A lone phenylalanine sits on a helix near the end of the target, a Fis family transcriptional regulator from Caballeronia, in a site that mixes hydrophobic and charged side chains. The binder is an antibody Fv with a heavy chain (HC) and a light chain (LC), each numbered sequentially rather than by an antibody scheme.

Target sequence: MPRHDADTVILQCRLALEVMRQGGASRTEAQCIAHAVLLTRLLSEVGHGLLDPDIIREAEEGMLAMLDAGAQTGEWRLSEARLPGLMAIVNEHDRQLREVRLADIIACNERLERFIAATTQAPDSKAA

Starting design: VH: EVQLVQSGAEVKKPGSSVKVSCKASGGTFRIYAISWVRQAPGQGLEWMGVILPVLGLTNYAQKFQGRVTITADESTSTAYMELSSLRSEDTAVYYCARQSLKGDAFEYWGQGTLVTVSS VL: NFMLTQPHSVSESPGKTVTISCTRSSGSIGSAPVQWYQQRPGSAPTTVIYEYNKRPSGVPDRFSGSIDSSSNSASLTISGLKTEDEADYYCQSFDDTYNSQVFGGGTKLTVL

Predicted complex (target, then binder):
Amino acid sequence: MPRHDADTVILQCRLALEVMRQGGASRTEAQCIAHAVLLTRLLSEVGHGLLDPDIIREAEEGMLAMLDAGAQTGEWRLSEARLPGLMAIVNEHDRQLREVRLADIIACNERLERFIAATTQAPDSKAA
Amino acid sequence: EVQLVQSGAEVKKPGSSVKVSCKASGGTFRIYAISWVRQAPGQGLEWMGVILPVLGLTNYAQKFQGRVTITADESTSTAYMELSSLRSEDTAVYYCARQSLKGDAFEYWGQGTLVTVSS
Amino acid sequence: NFMLTQPHSVSESPGKTVTISCTRSSGSIGSAPVQWYQQRPGSAPTTVIYEYNKRPSGVPDRFSGSIDSSSNSASLTISGLKTEDEADYYCQSFDDTYNSQVFGGGTKLTVL
Repeated sequence: MPRHDADTVILQCRLALEVMRQGGASRTEAQCIAHAVLLTRLLSEVGHGLLDPDIIREAEEGMLAMLDAGAQTGEWRLSEARLPGLMAIVNEHDRQLREVRLADIIACNERLERFIAATTQAPDSKAA
Repeated sequence: EVQLVQSGAEVKKPGSSVKVSCKASGGTFRIYAISWVRQAPGQGLEWMGVILPVLGLTNYAQKFQGRVTITADESTSTAYMELSSLRSEDTAVYYCARQSLKGDAFEYWGQGTLVTVSS
Repeated sequence: NFMLTQPHSVSESPGKTVTISCTRSSGSIGSAPVQWYQQRPGSAPTTVIYEYNKRPSGVPDRFSGSIDSSSNSASLTISGLKTEDEADYYCQSFDDTYNSQVFGGGTKLTVL
């Protein structure tokens, strides 16, 4: 990925994580972190990961806890106990965006987007 | 490693409902989509819908809108499919299947549940 | 939804090669990856090809997949046919207009 584009994506991820730590995050920050965690896992599963699978699993648990809190309370927050795992994922994501070929990142992101779309009701299924 | 174990065969009368379970073992239940696919005797595979448990999101094939309800119980790692207003043409084997993040394939399938609708 | 059309049946002798087609009725075959499943009698389907031409671990390399944009189709090719390949075969792809999964009608492979 071009350096400027990677810098932009990673800055957004790190800022989202900080807002979630402080409180006052919106669904937008939560979605940013969830996307980074899932894309990092997907790139790792196809051979581009350096993190221990246990660390990835801990980050996913932190992501799930964050999503549960937001869904139950409307407050998209992250406990201090979850922060190290999510920071490790953001650091790995940073490395992947800079070191992995752009074509491979795009392919994995397209798979993730289809996965999300498959679980989302189409807005107008009658329009055919 | 990952296994999907479904509830047993059912015999139902027209107009009633059926609820089939799909218990997942191995792996993380919440972040994988569980689809339901049915197969009438001698016929092909037909996708009915999907649930993503982590977000509580469901998506149903247009054919089954209004008759199908897919739910999940994360505490037991179990997905459920309920089909209402049963007709004889709903006689089929019902499969649950887990879609992989790695690819678009249904990577793991349950053993299937025969639902027979007869008067 | 678009349709995926497969021949109803195909047959061939052991050791020979068979190709099963999967033709998409509208939109490009290349717009979403195509999977292939094998289903033996009394069993759940299993994946033999994903993402057009990739094999899961444990699937023999005599199974291969391809696409042809000019005929708007995907194909499953099985070389060196064995009697255990006798099964039903389904293609499947995603419809991003309706966010739905589409299966082909299925092909019964007979190994004579």

All structures here are computed, and whether a substitution helps or harms binding is a prediction that no measurement has confirmed.

What does HC N59F, in CDR-H2, do to the starting design?

Prediction: It is severely damaging. HC N59 hydrogen-bonds to the backbone of target A118 and to target Q121, and rests against target T119 through Q121. Phenylalanine cannot form those bonds and needs more room, either of which may explain why the variant has no reliable pose.

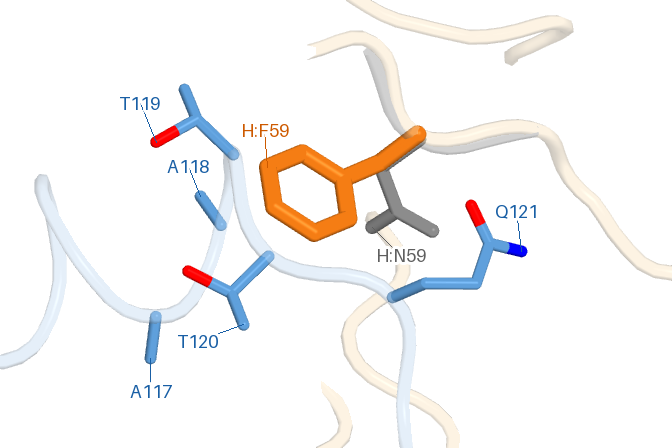
HC N59F is overlaid on the earlier pose near target A118, T119 and Q121, with the old side chain gray, the new one orange and target residues blue. Dashes in these pictures mark polar contacts in a single prediction; the text counts only contacts that most of the models share.

How does HC I31V + LC F94L compare with the start?

Prediction: The pair underperforms in silico. HC I31 in CDR-H1 touches target L64, while LC F94 in CDR-L3 lies against target R114, A117 and A118. Both replacements are smaller and may loosen the packing, but the new pose is uncertain and neither can be blamed alone.

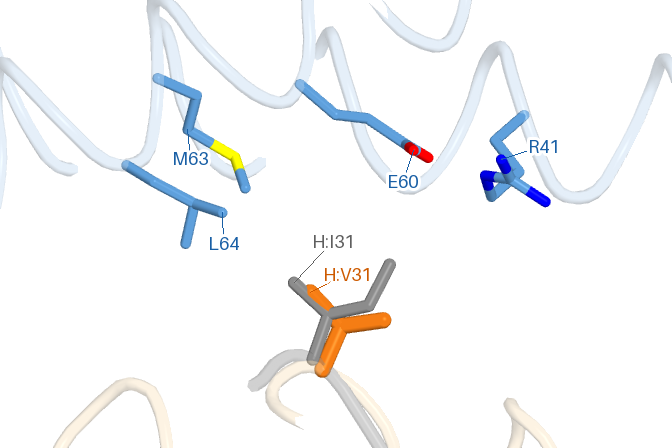
HC I31V is overlaid on the earlier pose beside target R41, E60, M63 and L64.

What follows from HC R30M, in CDR-H1?

Prediction: This substitution is expected to be damaging. HC R30 leans on target L64 and forms a salt bridge with target D68. Methionine keeps a long, flexible chain without the charge, so losing the bridge is a possible cause, though the new contacts cannot be assigned.

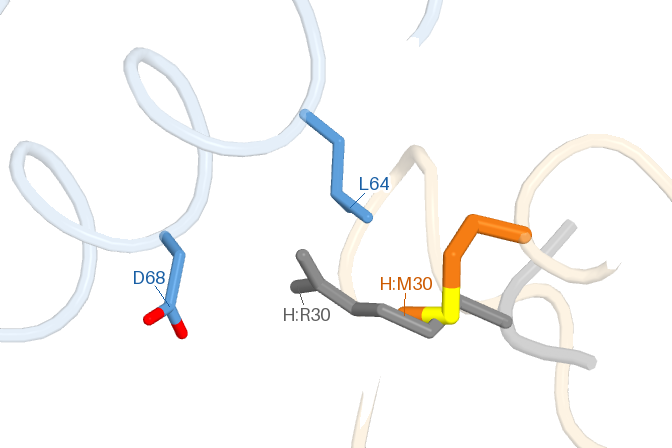
HC R30M appears with target L64 and D68.

How does the design with HC N59T fare?

Prediction: It underperforms the start by a wide margin, and no dependable pose emerges. Threonine is small and polar, but its branched, shorter side chain probably cannot reproduce the amide's hydrogen bond to the backbone of target A118. Excess bulk alone therefore seems not to explain this position's sensitivity.

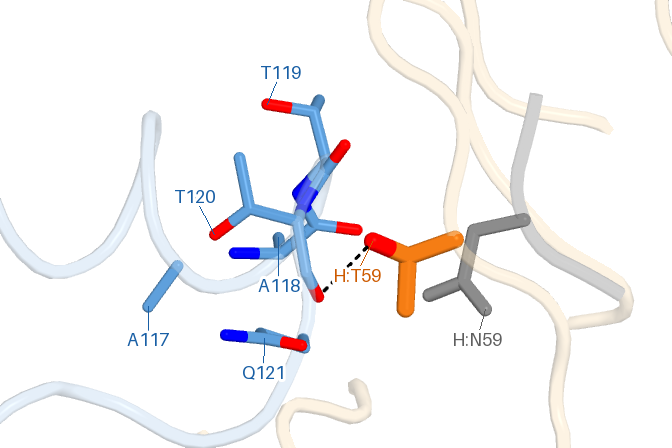
HC N59T is shown beside target A117 through Q121.

What about HC T58R, one position earlier?

Prediction: The change is damaging in silico. HC T58 only grazes target T119 and Q121, and the variant cannot be placed with confidence, so the contacts leave this result unexplained.

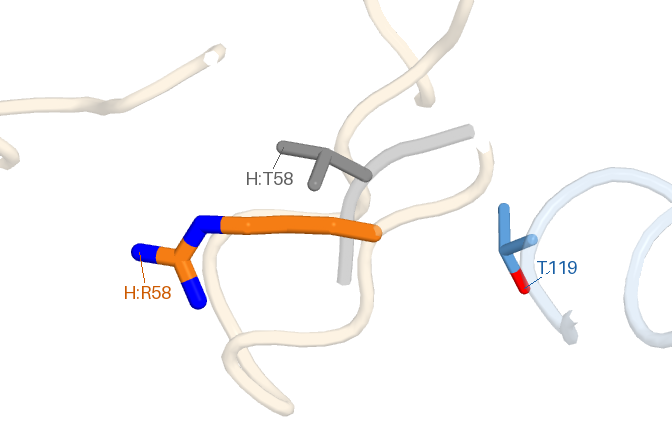
HC T58R is drawn with target T119.

What is the effect of HC A33L, in CDR-H1?

Prediction: It is advantageous, and this becomes the best design so far. Alanine touches target F115; leucine keeps that contact and also reaches target A118, plausibly filling space beside the ring. The gain comes even though HC V50 and HC L52 lose contact with target T119, and HC N59 with target T120.

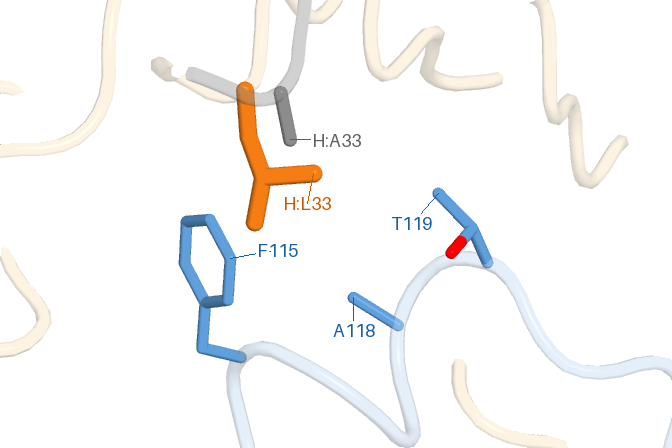
HC A33L is shown with target F115, A118 and T119.

With HC A33L in place, what does HC R30I + HC I31D do?

Prediction: The pair is tolerated, performing about as well as the best design so far, and is not carried forward. HC I30 still touches target L64 but lacks the salt bridges that arginine makes to target E61 and D68 in this background. HC D31 trades contact with target L64 for a salt bridge to target R41, while sitting near the like charge of target E60. HC L57 also loses contact with target T119. Gains and losses may cancel.

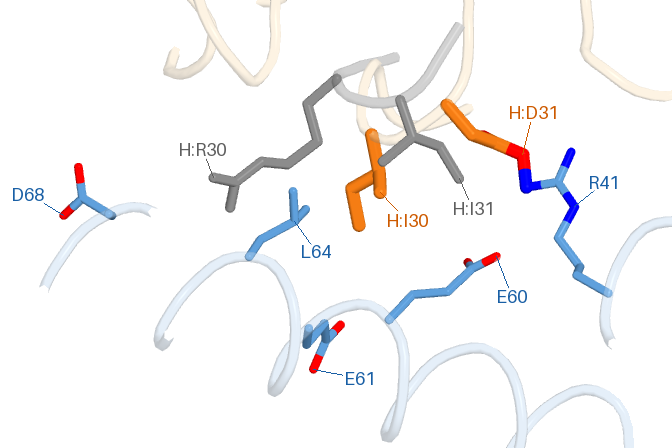
HC R30I + HC I31D appears among target R41, E60, E61, L64 and D68.

What happens when HC L52F + LC E51Q is added to the HC A33L design?

Prediction: The result greatly outperforms that design in silico, and both substitutions are kept. HC F52 in CDR-H2 contacts target F115 as leucine does, perhaps fitting better ring against ring. In CDR-L2, LC Q51 gives up glutamate's salt bridge to target R111 and finds no lasting partner. Elsewhere, HC F29 gains contact with target R41 and R57, and HC I31 with target F115, while HC R30 loses its bridge to target D68 and HC L57 leaves target T119. Neither substitution is tested alone, so the credit belongs to the pair.

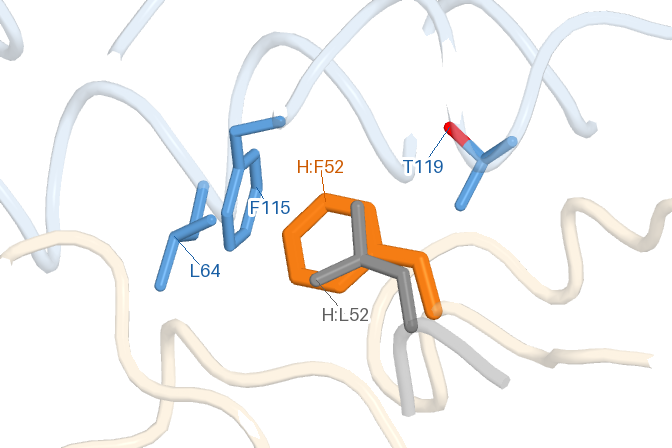
HC L52F is drawn with target L64, F115 and T119.

How does HC N59M perform in this new background?

Prediction: It is strongly damaging. HC N59 still hydrogen-bonds to the backbone of target A118 and touches target T119. The methionine variant has no settled pose, suggesting that flexibility cannot make up for the missing amide.

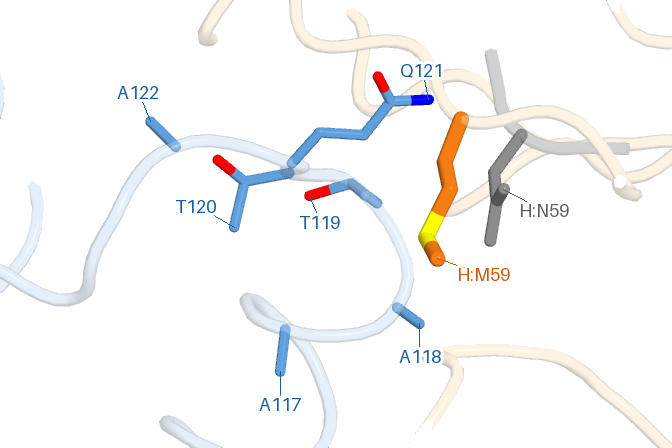
HC N59M is shown along target A117 through A122.

And what of HC N59Y?

Prediction: This design falls far below the best design so far, again without a trustworthy pose. Tyrosine can donate a hydrogen bond, but its hydroxyl probably lies too far out to replace asparagine at the backbone of target A118.

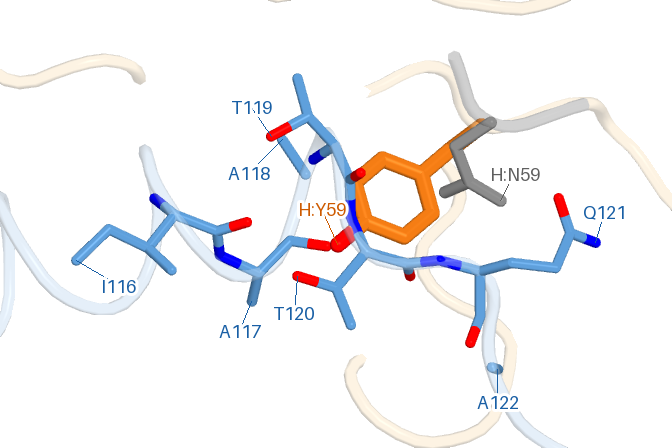
HC N59Y is overlaid on the earlier pose near target I116 through A122.

Where does HC F52I leave the design?

Prediction: It underperforms badly in silico. A branched aliphatic side chain replaces the ring that meets target F115, and the binding arrangement becomes uncertain. Because LC Q51 is unchanged, this supports a real role for HC F52, though isoleucine may also fit worse than the original leucine.

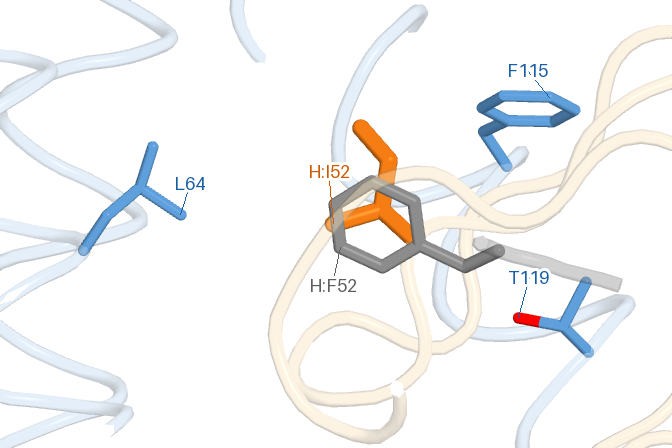
HC F52I appears beside target L64, F115 and T119.

What comes of LC P33Y, in CDR-L1?

Prediction: The substitution is expected to be highly damaging. LC P33 rests against target R114, whereas the tyrosine variant cannot be reliably positioned. The larger ring may crowd the arginine, or the loop may depend on proline's rigidity.

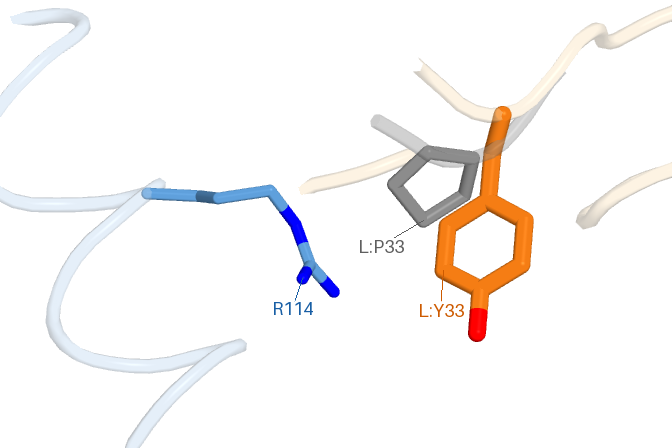
LC P33Y is shown with target R114.

How does the design respond to HC L101W, in CDR-H3?

Prediction: Modelled binding suffers greatly. HC L101 nestles against target L38 and F115. Tryptophan is also hydrophobic but likely too large for that space, although there is no credible pose to confirm it.

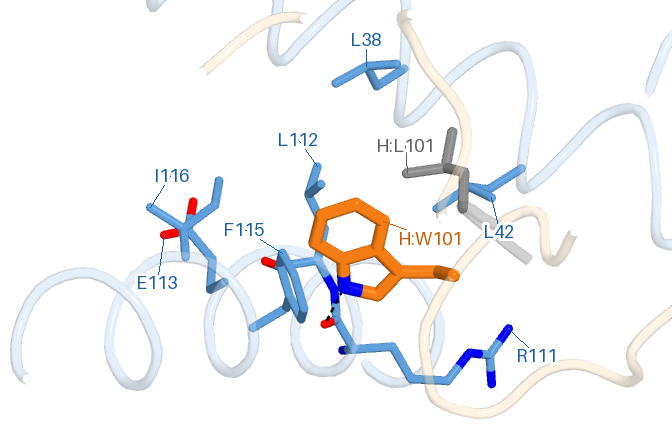
HC L101W is drawn among target L38, L42, R111, L112 and F115.

What does HC F29S, in CDR-H1, bring?

Prediction: It outperforms the best design so far and is kept. HC F29 lies against target R41 and R57; serine instead hydrogen-bonds to target R41. A small polar group plausibly suits this charged patch better than a hydrophobic ring.

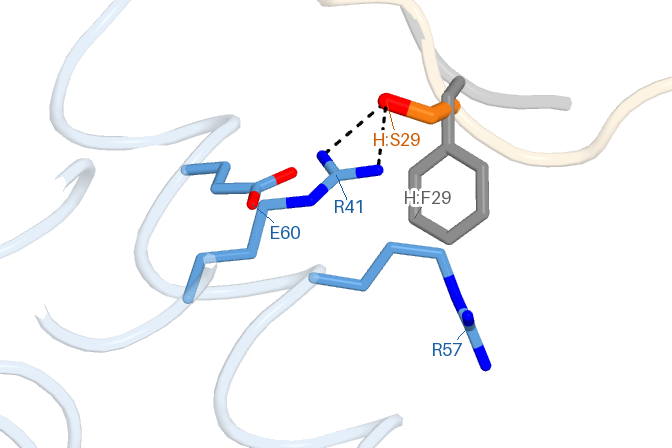
HC F29S appears with target R41, R57 and E60.

The best design overall carries HC F29S + HC A33L + HC L52F + LC E51Q. It far outperforms the start in silico, and its interface is modelled with confidence.

Final design: VH: EVQLVQSGAEVKKPGSSVKVSCKASGGTSRIYLISWVRQAPGQGLEWMGVIFPVLGLTNYAQKFQGRVTITADESTSTAYMELSSLRSEDTAVYYCARQSLKGDAFEYWGQGTLVTVSS VL: NFMLTQPHSVSESPGKTVTISCTRSSGSIGSAPVQWYQQRPGSAPTTVIYQYNKRPSGVPDRFSGSIDSSSNSASLTISGLKTEDEADYYCQSFDDTYNSQVFGGGTKLTVL

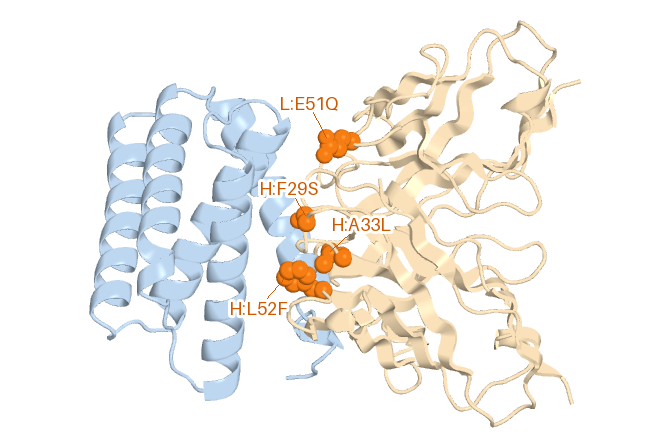
The whole final complex shows the target in pale blue and the binder in pale orange, with side chains that differ from the start as orange spheres.

The predictions favor a closely fitted hydrophobic cluster around target F115: leucine at HC 33, phenylalanine at HC 52, isoleucine at HC 31 and leucine at HC 101. Next to it, HC V54 and HC L55 cover target L64 and L67, while LC P33 and LC F94 meet target R114.

Around that core, they favor precisely placed polar groups, above all asparagine at HC 59 for the backbone of target A118, along with serine at HC 29 for target R41. The final model also has salt bridges from HC R30 to target E61 and from HC D104 to target R114, and hydrogen bonds from LC N99 to the backbone of target A117 and T120, although HC D104 and LC N99 are untested. The bridge from LC 51 to target R111 appears dispensable, at least alongside HC F52.

The predictions argue against replacing HC N59, exchanging HC F52 for isoleucine, or putting large rings at HC 101 or LC 33. Less strongly, they disfavor HC R30M, HC T58R and shrinking HC I31 and LC F94 together.